# Side-chain swaps in a nanobody against the ribonuclease P protein

The target is the protein component of ribonuclease P, the enzyme that trims precursor tRNAs, from Alphaproteobacteria.

Target sequence: MTEQALKLARITKRPDYLAVAGTRRKWVTPSFILQAMPGEGDSPPRAGFTVSKKVGKAVIRSRARRRLKEACRAILPQYGQAGWTYVLVGRPSSVEYDFVKMQADMKWALAKLHAGADLNSGKPQKTPQKSYKNRGNA

Starting nanobody (VHH): QVQLVESGGGMVQPGGSLRLSCAASGFTISKYYLSWVRRAPGKGPEWVSTINGPAGYTNYADSVKGRFTISRDNAKNTLYLQMNSLKPEDTALYYCAAHRFSKGERHWGQGTQVTVSS

The two are predicted to dock like this:
């Protein structure tokens, strides 16, 4: 019997998307942005997908979304963190970026976000002094 | 044929330490999410810690953060929980669990008892 349990757990509601974006925990790759919301417990990782109109017309956005979903289905159930929720944000290159590289980038982005890294710390931090600014933007 | 066997439980005084082991057979732990879950007397299951097998990312319940350390030895196919600064409220039956969401597999051990009392 072919196991159908390989389906990706999904979020679909706007409040869930907003909650994930509100963490400001994200990692930028060439073909997508990965946002993450930490969680507790051992439930399957869940994912949502957004592709803005800046990426292209409807058919182009549908292709980008489909490619992100397929890459995520291959990667997230195995490399995602239990209890966590993610959002994949499409970029123009999502449409045609090399699919194998997209999967590799996804594994890397997950590793960085799980270790606490984000876009703000994607570059090596050079702080010869305490110039680090604490922002309280919620 | 798949098995998870916990060991290392026992009685310990408050402030003491224990190291739990969970030996796996019939599958490779490096491909699984591995968790410790505990059940205190009269309570439901409480998640303690998870290590993401492929990536090795760790996470902890707030009640154990800083005191407990989850780890694994892929060569021995064994999951560990180092428990330091134990408190009476850590008294529970501790289970290990392994699951691989991409395949829908979930396996549980039988549990090992940890008792913290003076």
């Amino acid at each position: 019997m072919t196991e159908q349990a390989l389906k990706l757990a999904r979020i679909t509601k706007r409040p869930d998307y907003l909650a994930v974006a509100g963490t400001r925990r994200k990692w930028v790759t060439p073909s997508f942005i990965l946002q993450a919301m930490p969680g507790e417990g051992d439930s399957p990782p869940r994912a949502g997908f957004t592709v803005s109109k800046k990426v292209g017309k409807a058919v182009i956005r549908s292709r980008a979304r489909r490619r992100l979903k397929e890459a995520c289905r291959a990667i997230l159930p195995q490399y995602g963190q239990a209890g966590w929720t993610y959002v994949l944000v499409g970029r123009p290159s999502s449409v045609e970026y090399d699919f194998v590289k997209m999967q590799a980038d996804m594994k890397w982005a997950l590793a960085k976000l799980h270790a606490g890294a984000d876009l703000n710390s994607g570059k090596p931090q050079k702080t010869p002094q305490k110039s680090y600014k604490n922002r309280g933007n919620a | 044929q798949v098995q998870l066997v916990e060991s290392g439980g026992g009685m310990v005084q408050p402030g003491g330490s224990l190291r739990l082991s969970c030996a796996a057979s019939g599958f490779t732990i490096s491909k699984y999410y591995l968790s410790w879950v505990r059940r205190a007397p009269g309570k439901g299951p409480e998640w303690v810690s998870t290590i993401n097998g492929p990536a090795g990312y760790t996470n902890y319940a707030d009640s154990v953060k800083g005191r407990f350390t989850i780890s694994r030895d892929n060569a021995k196919n064994t999951l560990y929980l180092q428990m330091n600064s134990l408190k009476p409220e850590d008294t529970a039956l501790y289970y290990c669990a392994a699951h691989r969401f991409s395949k829908g597999e979930r396996h549980w051990g039988q549990g090992t008892q940890v008792t913290v009392s003076s």

The site combines target loops (Gln4 to Lys7, Gly39 to Pro45, Gly80 to Ala82) with helical stretches (Leu76 to Tyr79, His114 and Ala115). Numbering is sequential along each chain and follows no antibody scheme.

All structures and binding outcomes here are computational estimates, and none has been measured. Each variant is compared with its parent, the best design up to that point.

## Variant 1: K31D/P54I

Next to the starting design, K31D/P54I is predicted to bind far better. The start has no reliable docked pose, whereas Ile54 in CDR2 now rests against target Gln78. Asp31 in CDR1 makes no lasting contact. Replacing proline may free the loop while adding nonpolar surface, but the effects of the two swaps cannot be separated. Both carry forward.

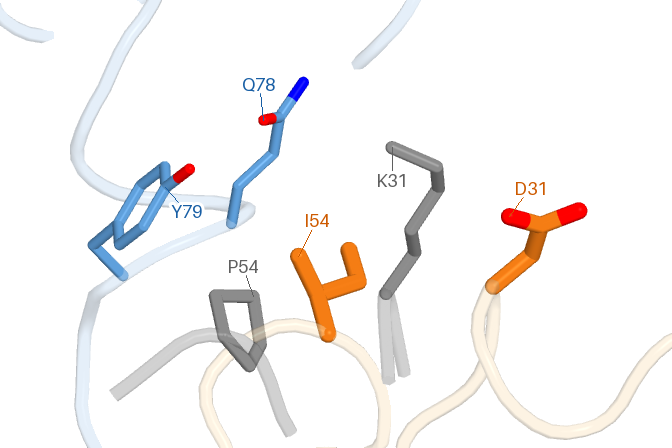
K31D/P54I with target Gln78 and Tyr79, showing old side chains in gray, new ones in orange and target residues in blue. In every panel, a dashed line is a polar contact in that particular model; some don't hold up in repeat predictions, and the text doesn't count them.

## Variant 2: N59Y

The modelled interface for N59Y is far worse than the parent's. Asn59 in CDR2 hydrogen bonds to the backbone of target Gly39 and lies against target Gln81. With tyrosine, no convincing complex forms, probably because the long ring cannot fit where the short amide does. Asn59 stays.

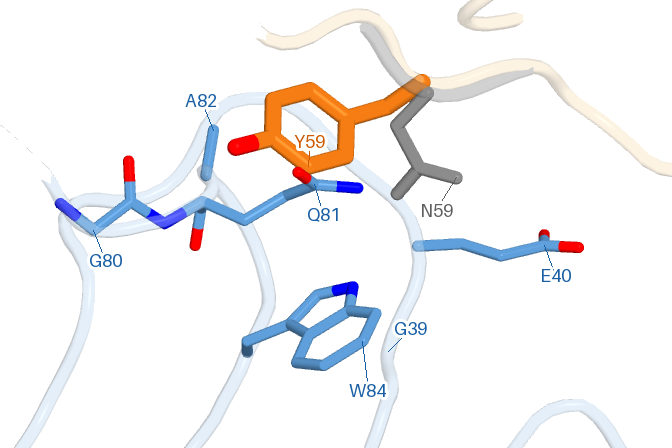
N59Y overlaid on the parent's pose, with target Gly39, Glu40 and Gln81.

## Variant 3: Y57R/K103L

The predicted outcome for Y57R/K103L is a gain. Tyr57 in CDR2 lies against target Tyr79 and His114, while arginine keeps His114 and trades Tyr79 for Gln81. In CDR3, Lys103 has no stable partner, but leucine grazes target Gln4, Leu6 and Lys7.

Three supporting contacts also appear: binder Tyr33 hydrogen bonds to the backbone of target Gln78, binder Ser35 meets target Asp42, and binder Ser102 forms a backbone-to-backbone hydrogen bond with target Lys7. Removing a positive charge near that lysine may let CDR3 settle, though either swap could be responsible. This becomes the parent.

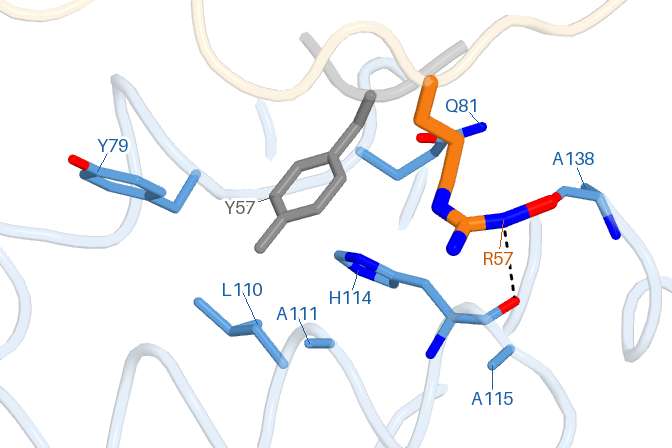
Y57R with target Tyr79, Gln81 and His114.

## Variant 4: R57F/F101I

The model suggests that R57F/F101I leaves affinity much lower. Phe57 retains arginine's contacts with target Gln81 and His114. Phe101 in CDR3 spans target Ser43, Pro44, Pro45, Pro77 and Ala82, of which isoleucine reaches only Pro44 and Pro77. The pose shifts, and binder Tyr33 loses its packing against target Pro77 and Gln78 and its bond to the latter. Losing a flat ring against prolines is a plausible cause, but it is not isolated. Neither swap is kept.

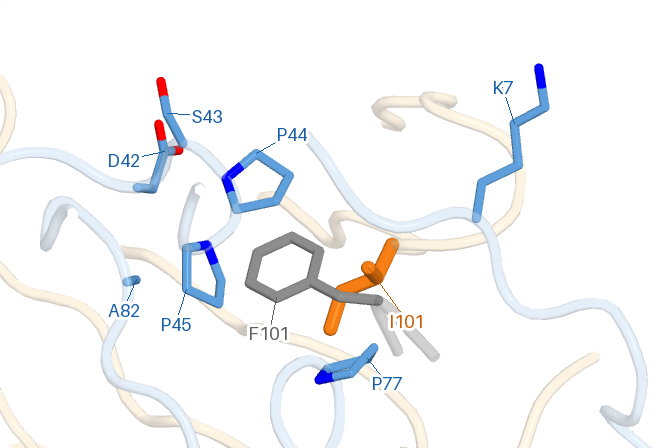
F101I with target Pro44, Pro45, Pro77 and Ala82.

## Variant 5: N52T

N52T sharply weakens predicted binding. Asn52 in CDR2 hydrogen bonds to the backbone of target Gln78 and Gly80. Threonine, probably too short to do the same, simply leans on target Gln81. Binder Arg57 gains a salt bridge to target Asp118, but the supporting contacts from variant 3 disappear. The parent keeps Asn52.

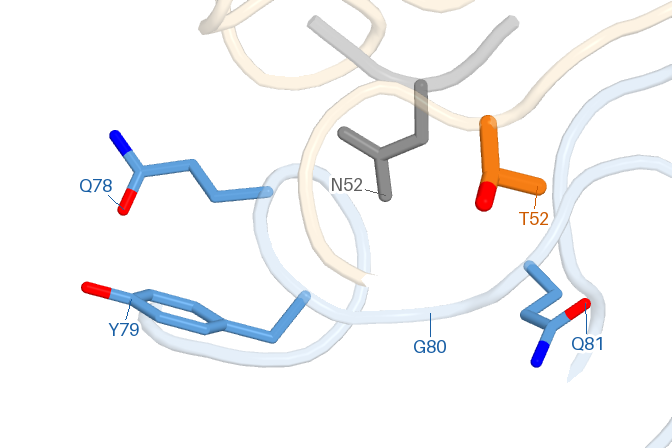
N52T with target Gln78, Gly80 and Gln81.

## Variant 6: R57H

Compared with the parent, R57H is expected to bind far worse. Histidine stays against target His114 and adds a hydrogen bond to it, but gives up target Gln81. Binder Tyr33 picks up that glutamine, and the backbone of binder Asp62 bonds to target Glu40. The supporting contacts are lost again, suggesting that the new bonds come at the expense of the wider fit. Arg57 stays.

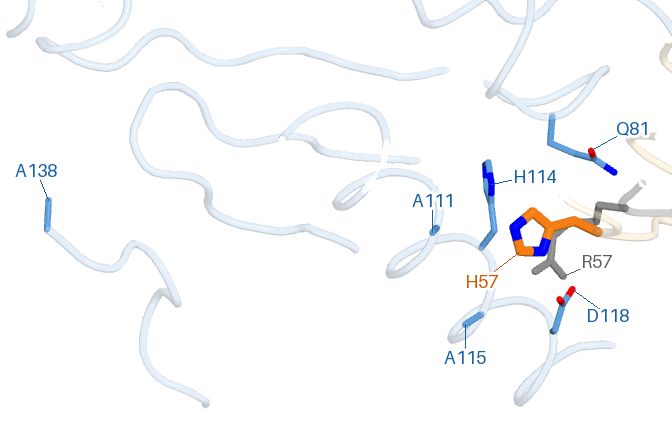
R57H with target Gln81, His114 and Asp118.

## Variant 7: Y33V/N52Y

For Y33V/N52Y, the computed interface falls far below the parent's. Tyr33 in CDR1 hydrogen bonds to the backbone of target Pro77, Gln78 and Gly80, nestling against these and Ala82. Binder Asn52 grips the same stretch. The variant has no dependable pose. Valine lacks both ring and hydroxyl, and tyrosine may crowd position 52, so either could be at fault. Both are dropped.

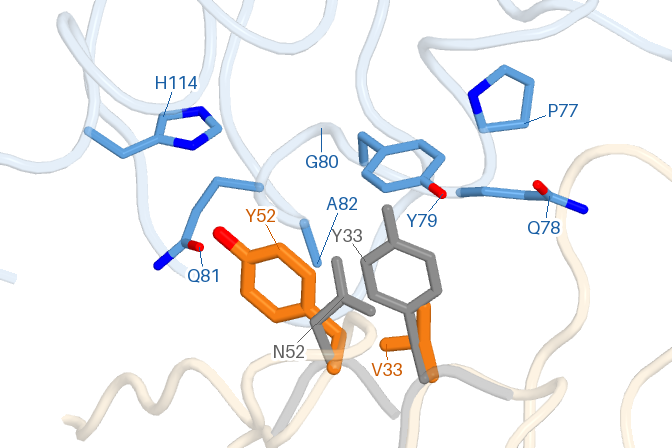
Y33V/N52Y overlaid on the parent's pose, with target Pro77 to Ala82.

## Variant 8: T50N

The predicted result for T50N is a large loss. Thr50 in CDR2 only brushes target Gly41, Asp42 and Ala82, whereas asparagine hydrogen bonds to Asp42 and the Gly41 backbone. Binder Trp47 exchanges its packing against target Asp42 for a hydrogen bond, and binder Asn52 gains contacts with target Gln81 and Ala82. However, the supporting contacts of binder Tyr33 and Ser35 go. The extra hydrogen bonds apparently do not repay that rearrangement, and Thr50 stays.

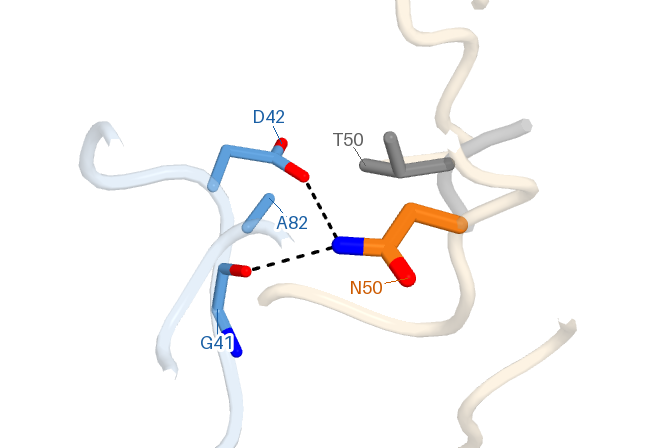
T50N with target Gly41, Asp42 and Ala82.

## Variant 9: H99A/F101L

Modelling puts the affinity of H99A/F101L far below the parent's. His99 in CDR3 hydrogen bonds to target Asp42, and binder Phe101 covers the target's proline patch. Alanine cannot make that bond, and leucine offers no flat face. The variant cannot be placed with confidence, perhaps for both reasons, and is set aside.

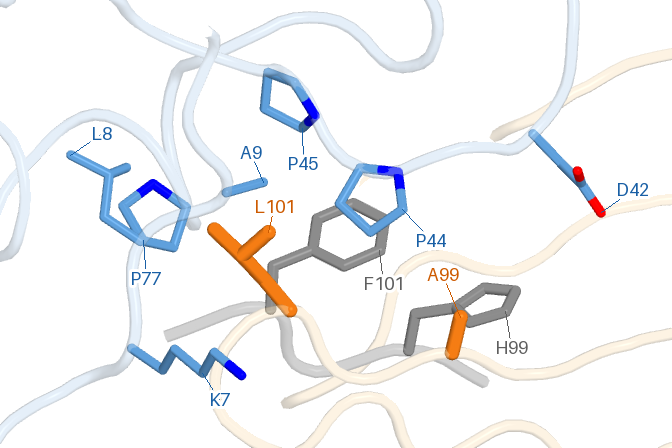
H99A/F101L with target Asp42, Pro44, Pro45 and Pro77.

## Variant 10: N59E/S102E

N59E/S102E greatly reduces modelled binding. In the parent, Asn59 bonds to the backbone of target Gly39, while Ser102 pairs with target Lys7 and touches target Pro77. With the glutamates, no clear pose emerges. Glu59 may be repelled by target Glu40, and Glu102 may be too large for its spot. Neither carries forward.

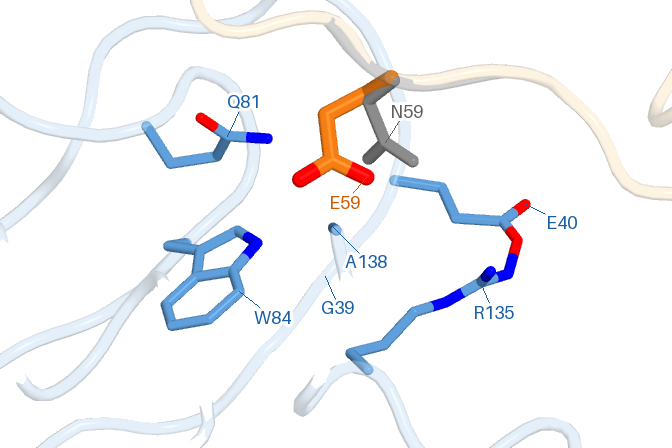
N59E overlaid on the parent's pose, with target Gly39, Glu40 and Gln81.

## Variant 11: G53A

Next to the parent, G53A is predicted to bind better. Gly53 in CDR2 has no persistent contact, and alanine only skims target Gln78. Its neighbour on the binder, Asn52, gives up the Gln78 backbone and instead hydrogen bonds to and rests against target Gln81. The methyl group's own contact explains little, so the benefit may come from restricting a flexible loop. This is the new parent.

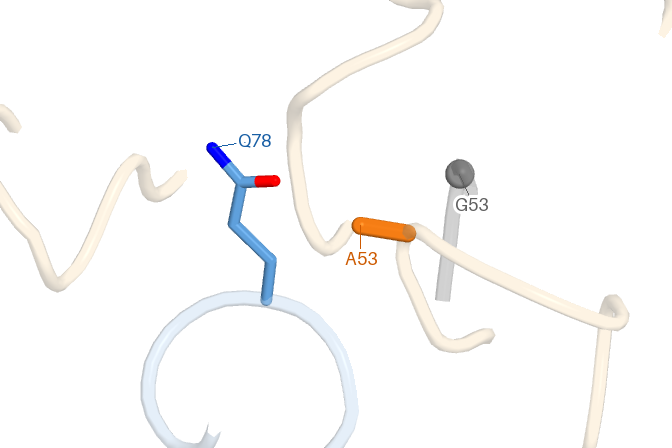
G53A with target Gln78.

## Variant 12: Y33S/G104Y

The predicted interface for Y33S/G104Y is much poorer than the parent's. Binder Tyr33 holds the target backbone around Pro77 to Gly80, and Gly104 in CDR3 just reaches target Lys7. After the swaps, docking is uncertain. Serine keeps a hydroxyl but probably cannot deliver it far enough, and replacing glycine may strain CDR3. The parent stands.

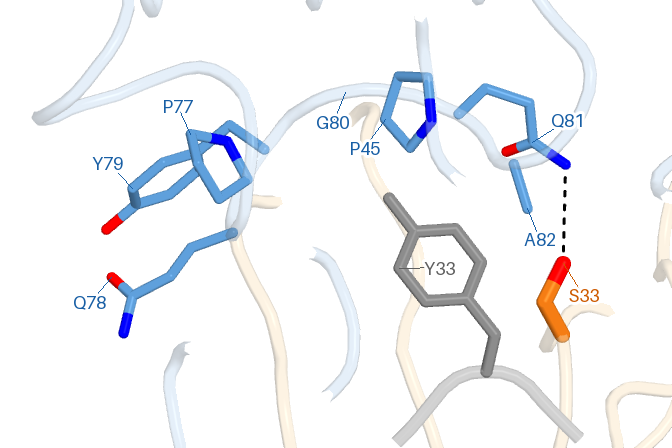
Y33S with target Pro77, Gln78, Gly80 and Ala82.

## Variant 13: T50Y/F101M

Against the parent, T50Y/F101M comes out as a heavy computed loss. No trustworthy pose remains. Tyrosine may overfill the space where binder Thr50 lightly meets target Gly41, Asp42 and Ala82, and flexible methionine may cover the target's prolines less well than a rigid ring. Both swaps are discarded.

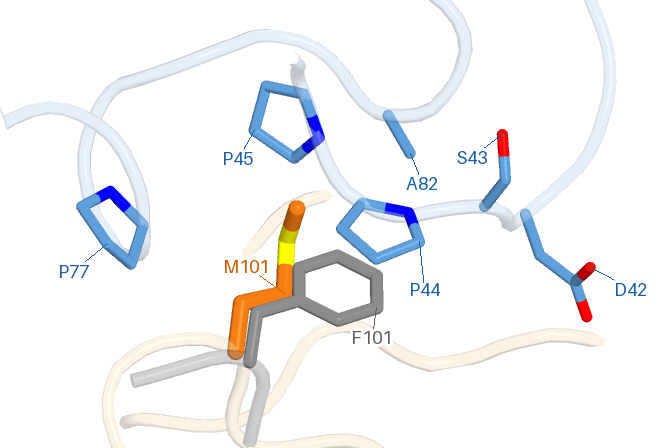
F101M overlaid on the parent's pose, with target Pro44, Pro45 and Pro77.

## Variant 14: Y33H/A53N

The model suggests much lower affinity for Y33H/A53N. His33 makes only glancing contact with target Pro77, Gln78, Gly80 and Ala82, without tyrosine's hydrogen bonds. Asn53 skims target Gln78 much as alanine does. Binder Asn52 and Arg57 gain contacts with target Ala82 and Gln81 respectively, but binder Ser102 loses its bond to target Lys7. The contacts point toward the shorter ring at 33, without clearing Asn53. Neither is kept.

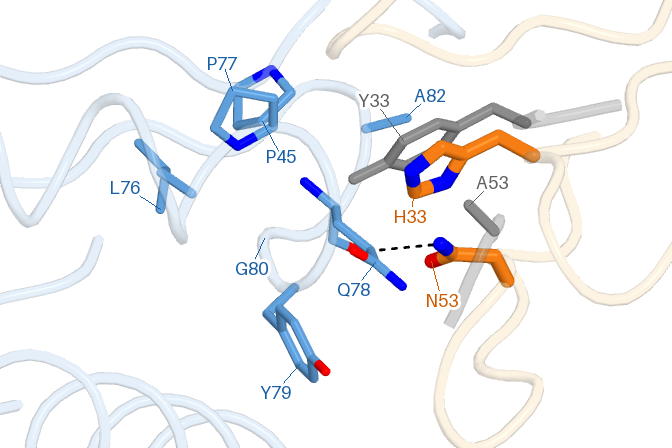
Y33H/A53N with target Pro77, Gln78 and Gly80.

## Variant 15: N52T/I54V

N52T/I54V is predicted to weaken binding severely. In this parent, Asn52 bonds to target Gln81, and Ile54 lies across target Gln78 and Tyr79. Shortening both leaves no settled pose. N52T already does badly alone in an earlier parent, so valine's share is unknown. The parent is unchanged.

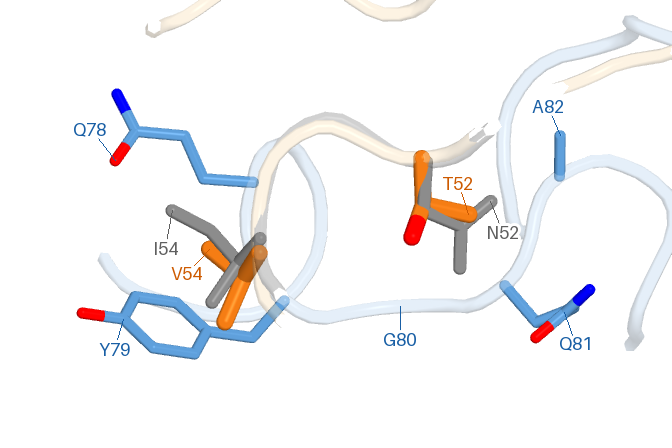
N52T/I54V overlaid on the parent's pose, with target Gln78, Tyr79 and Gln81.

## Variant 16: Y33Q

Beside the parent, Y33Q is expected to bind far worse. Glutamine only grazes target Pro77, Gln78 and Gly80, making none of tyrosine's bonds to their backbone. Binder Ser35 also lets go of target Asp42, and binder Ser102 loses its bond to target Lys7. This single swap suggests that polarity is not enough here: the ring probably both fills the space and aims the hydroxyl. Tyr33 stays.

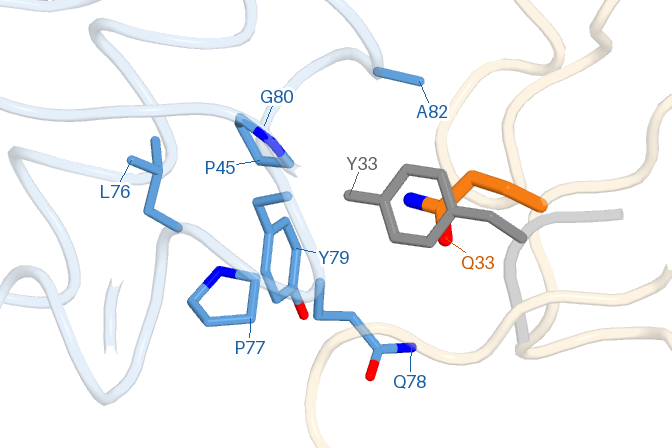
Y33Q with target Pro77, Gln78 and Gly80.

## Variant 17: R100Y/L103Q

The modelled interface for R100Y/L103Q ranks far below the parent's. Arg100 in CDR3 brushes target Gln78, while tyrosine finds no regular partner. Gln103 keeps leucine's light touch on target Lys7 but not on Gln4 or Leu6. These small changes hardly explain the drop, so the effect may be indirect. Binder Arg106 gains a salt bridge to target Asp42, yet binder Ser102 loses its hold on target Lys7 and Pro77, and binder Tyr33 its bond to target Gln78. Both swaps are dropped.

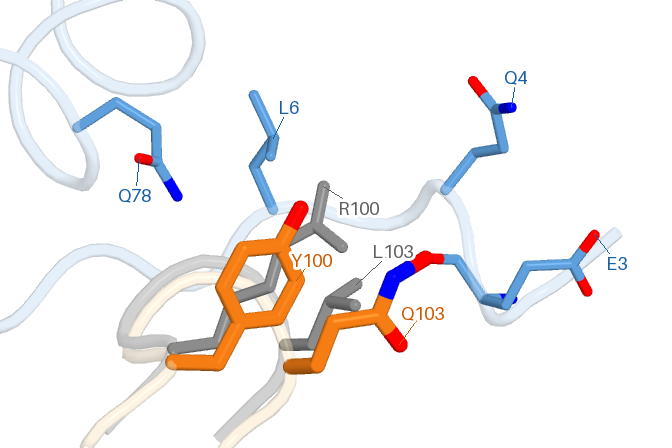
R100Y/L103Q with target Gln4, Leu6 and Gln78.

## Variant 18: S35H/I54N

The predicted outcome for S35H/I54N is a large loss. Ser35 in CDR1 sits against target Asp42 and hydrogen bonds to it, while binder Ile54 covers target Gln78 and Tyr79. The variant does not dock reliably. Histidine may be too bulky, and asparagine may be a poor substitute for nonpolar surface. Neither is retained.

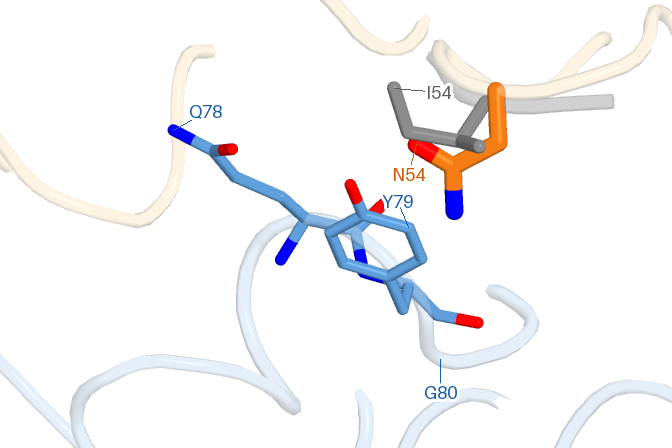
I54N overlaid on the parent's pose, with target Gln78, Tyr79 and Gly80.

## The final design

The best design is variant 11, which carries K31D/G53A/P54I/Y57R/K103L. Its interface is modelled with confidence, and it is predicted to bind far better than the start.

Final sequence: QVQLVESGGGMVQPGGSLRLSCAASGFTISDYYLSWVRRAPGKGPEWVSTINAIAGRTNYADSVKGRFTISRDNAKNTLYLQMNSLKPEDTALYYCAAHRFSLGERHWGQGTQVTVSS

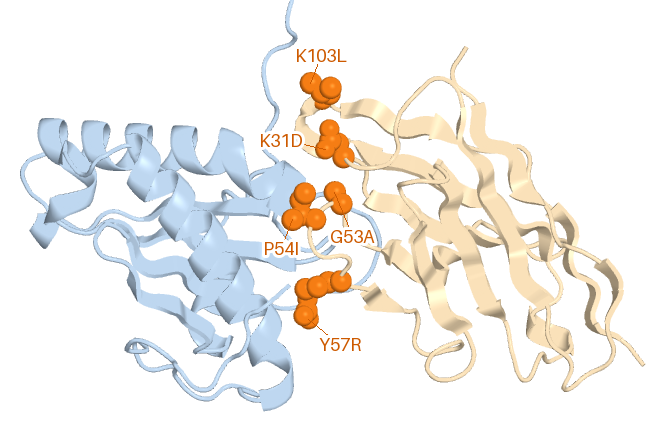
The whole final complex, with the target pale blue, the binder pale orange and side chains that differ from the start as orange spheres.

## What this target wants from a binder

The predictions favor two aromatic anchors on the binder: tyrosine at 33, bonding to the target backbone at Pro77, Gln78 and Gly80, and phenylalanine at 101, covering target Pro44, Pro45 and Pro77. Every variant that replaces either fares far worse, although Phe101 is never changed alone.

Around them, the models favor compact polar side chains: Asn52 for target Gln81, Asn59 for the backbone of target Gly39, and Ser35 and His99 for target Asp42. Binder Ser102 pairs with target Lys7 through its backbone. Larger side chains complete the site, with Ile54 on target Gln78 and Tyr79, Arg57 on target His114, and framework Trp47 along target Glu40 to Asp42. Single swaps support binder Tyr33, Thr50, Asn52, Ala53, Arg57 and Asn59, while the rest depend on paired swaps or contacts alone. Binder Asp62 sits near the like-charged target Glu40, and no variant tests that pairing.

The predictions argue against shrinking the anchors, adding bulk at binder positions 50 and 59, or trusting a new hydrogen bond or salt bridge for its own sake. They favor swaps that leave the existing contacts of binder Tyr33, Ser35 and Ser102 intact.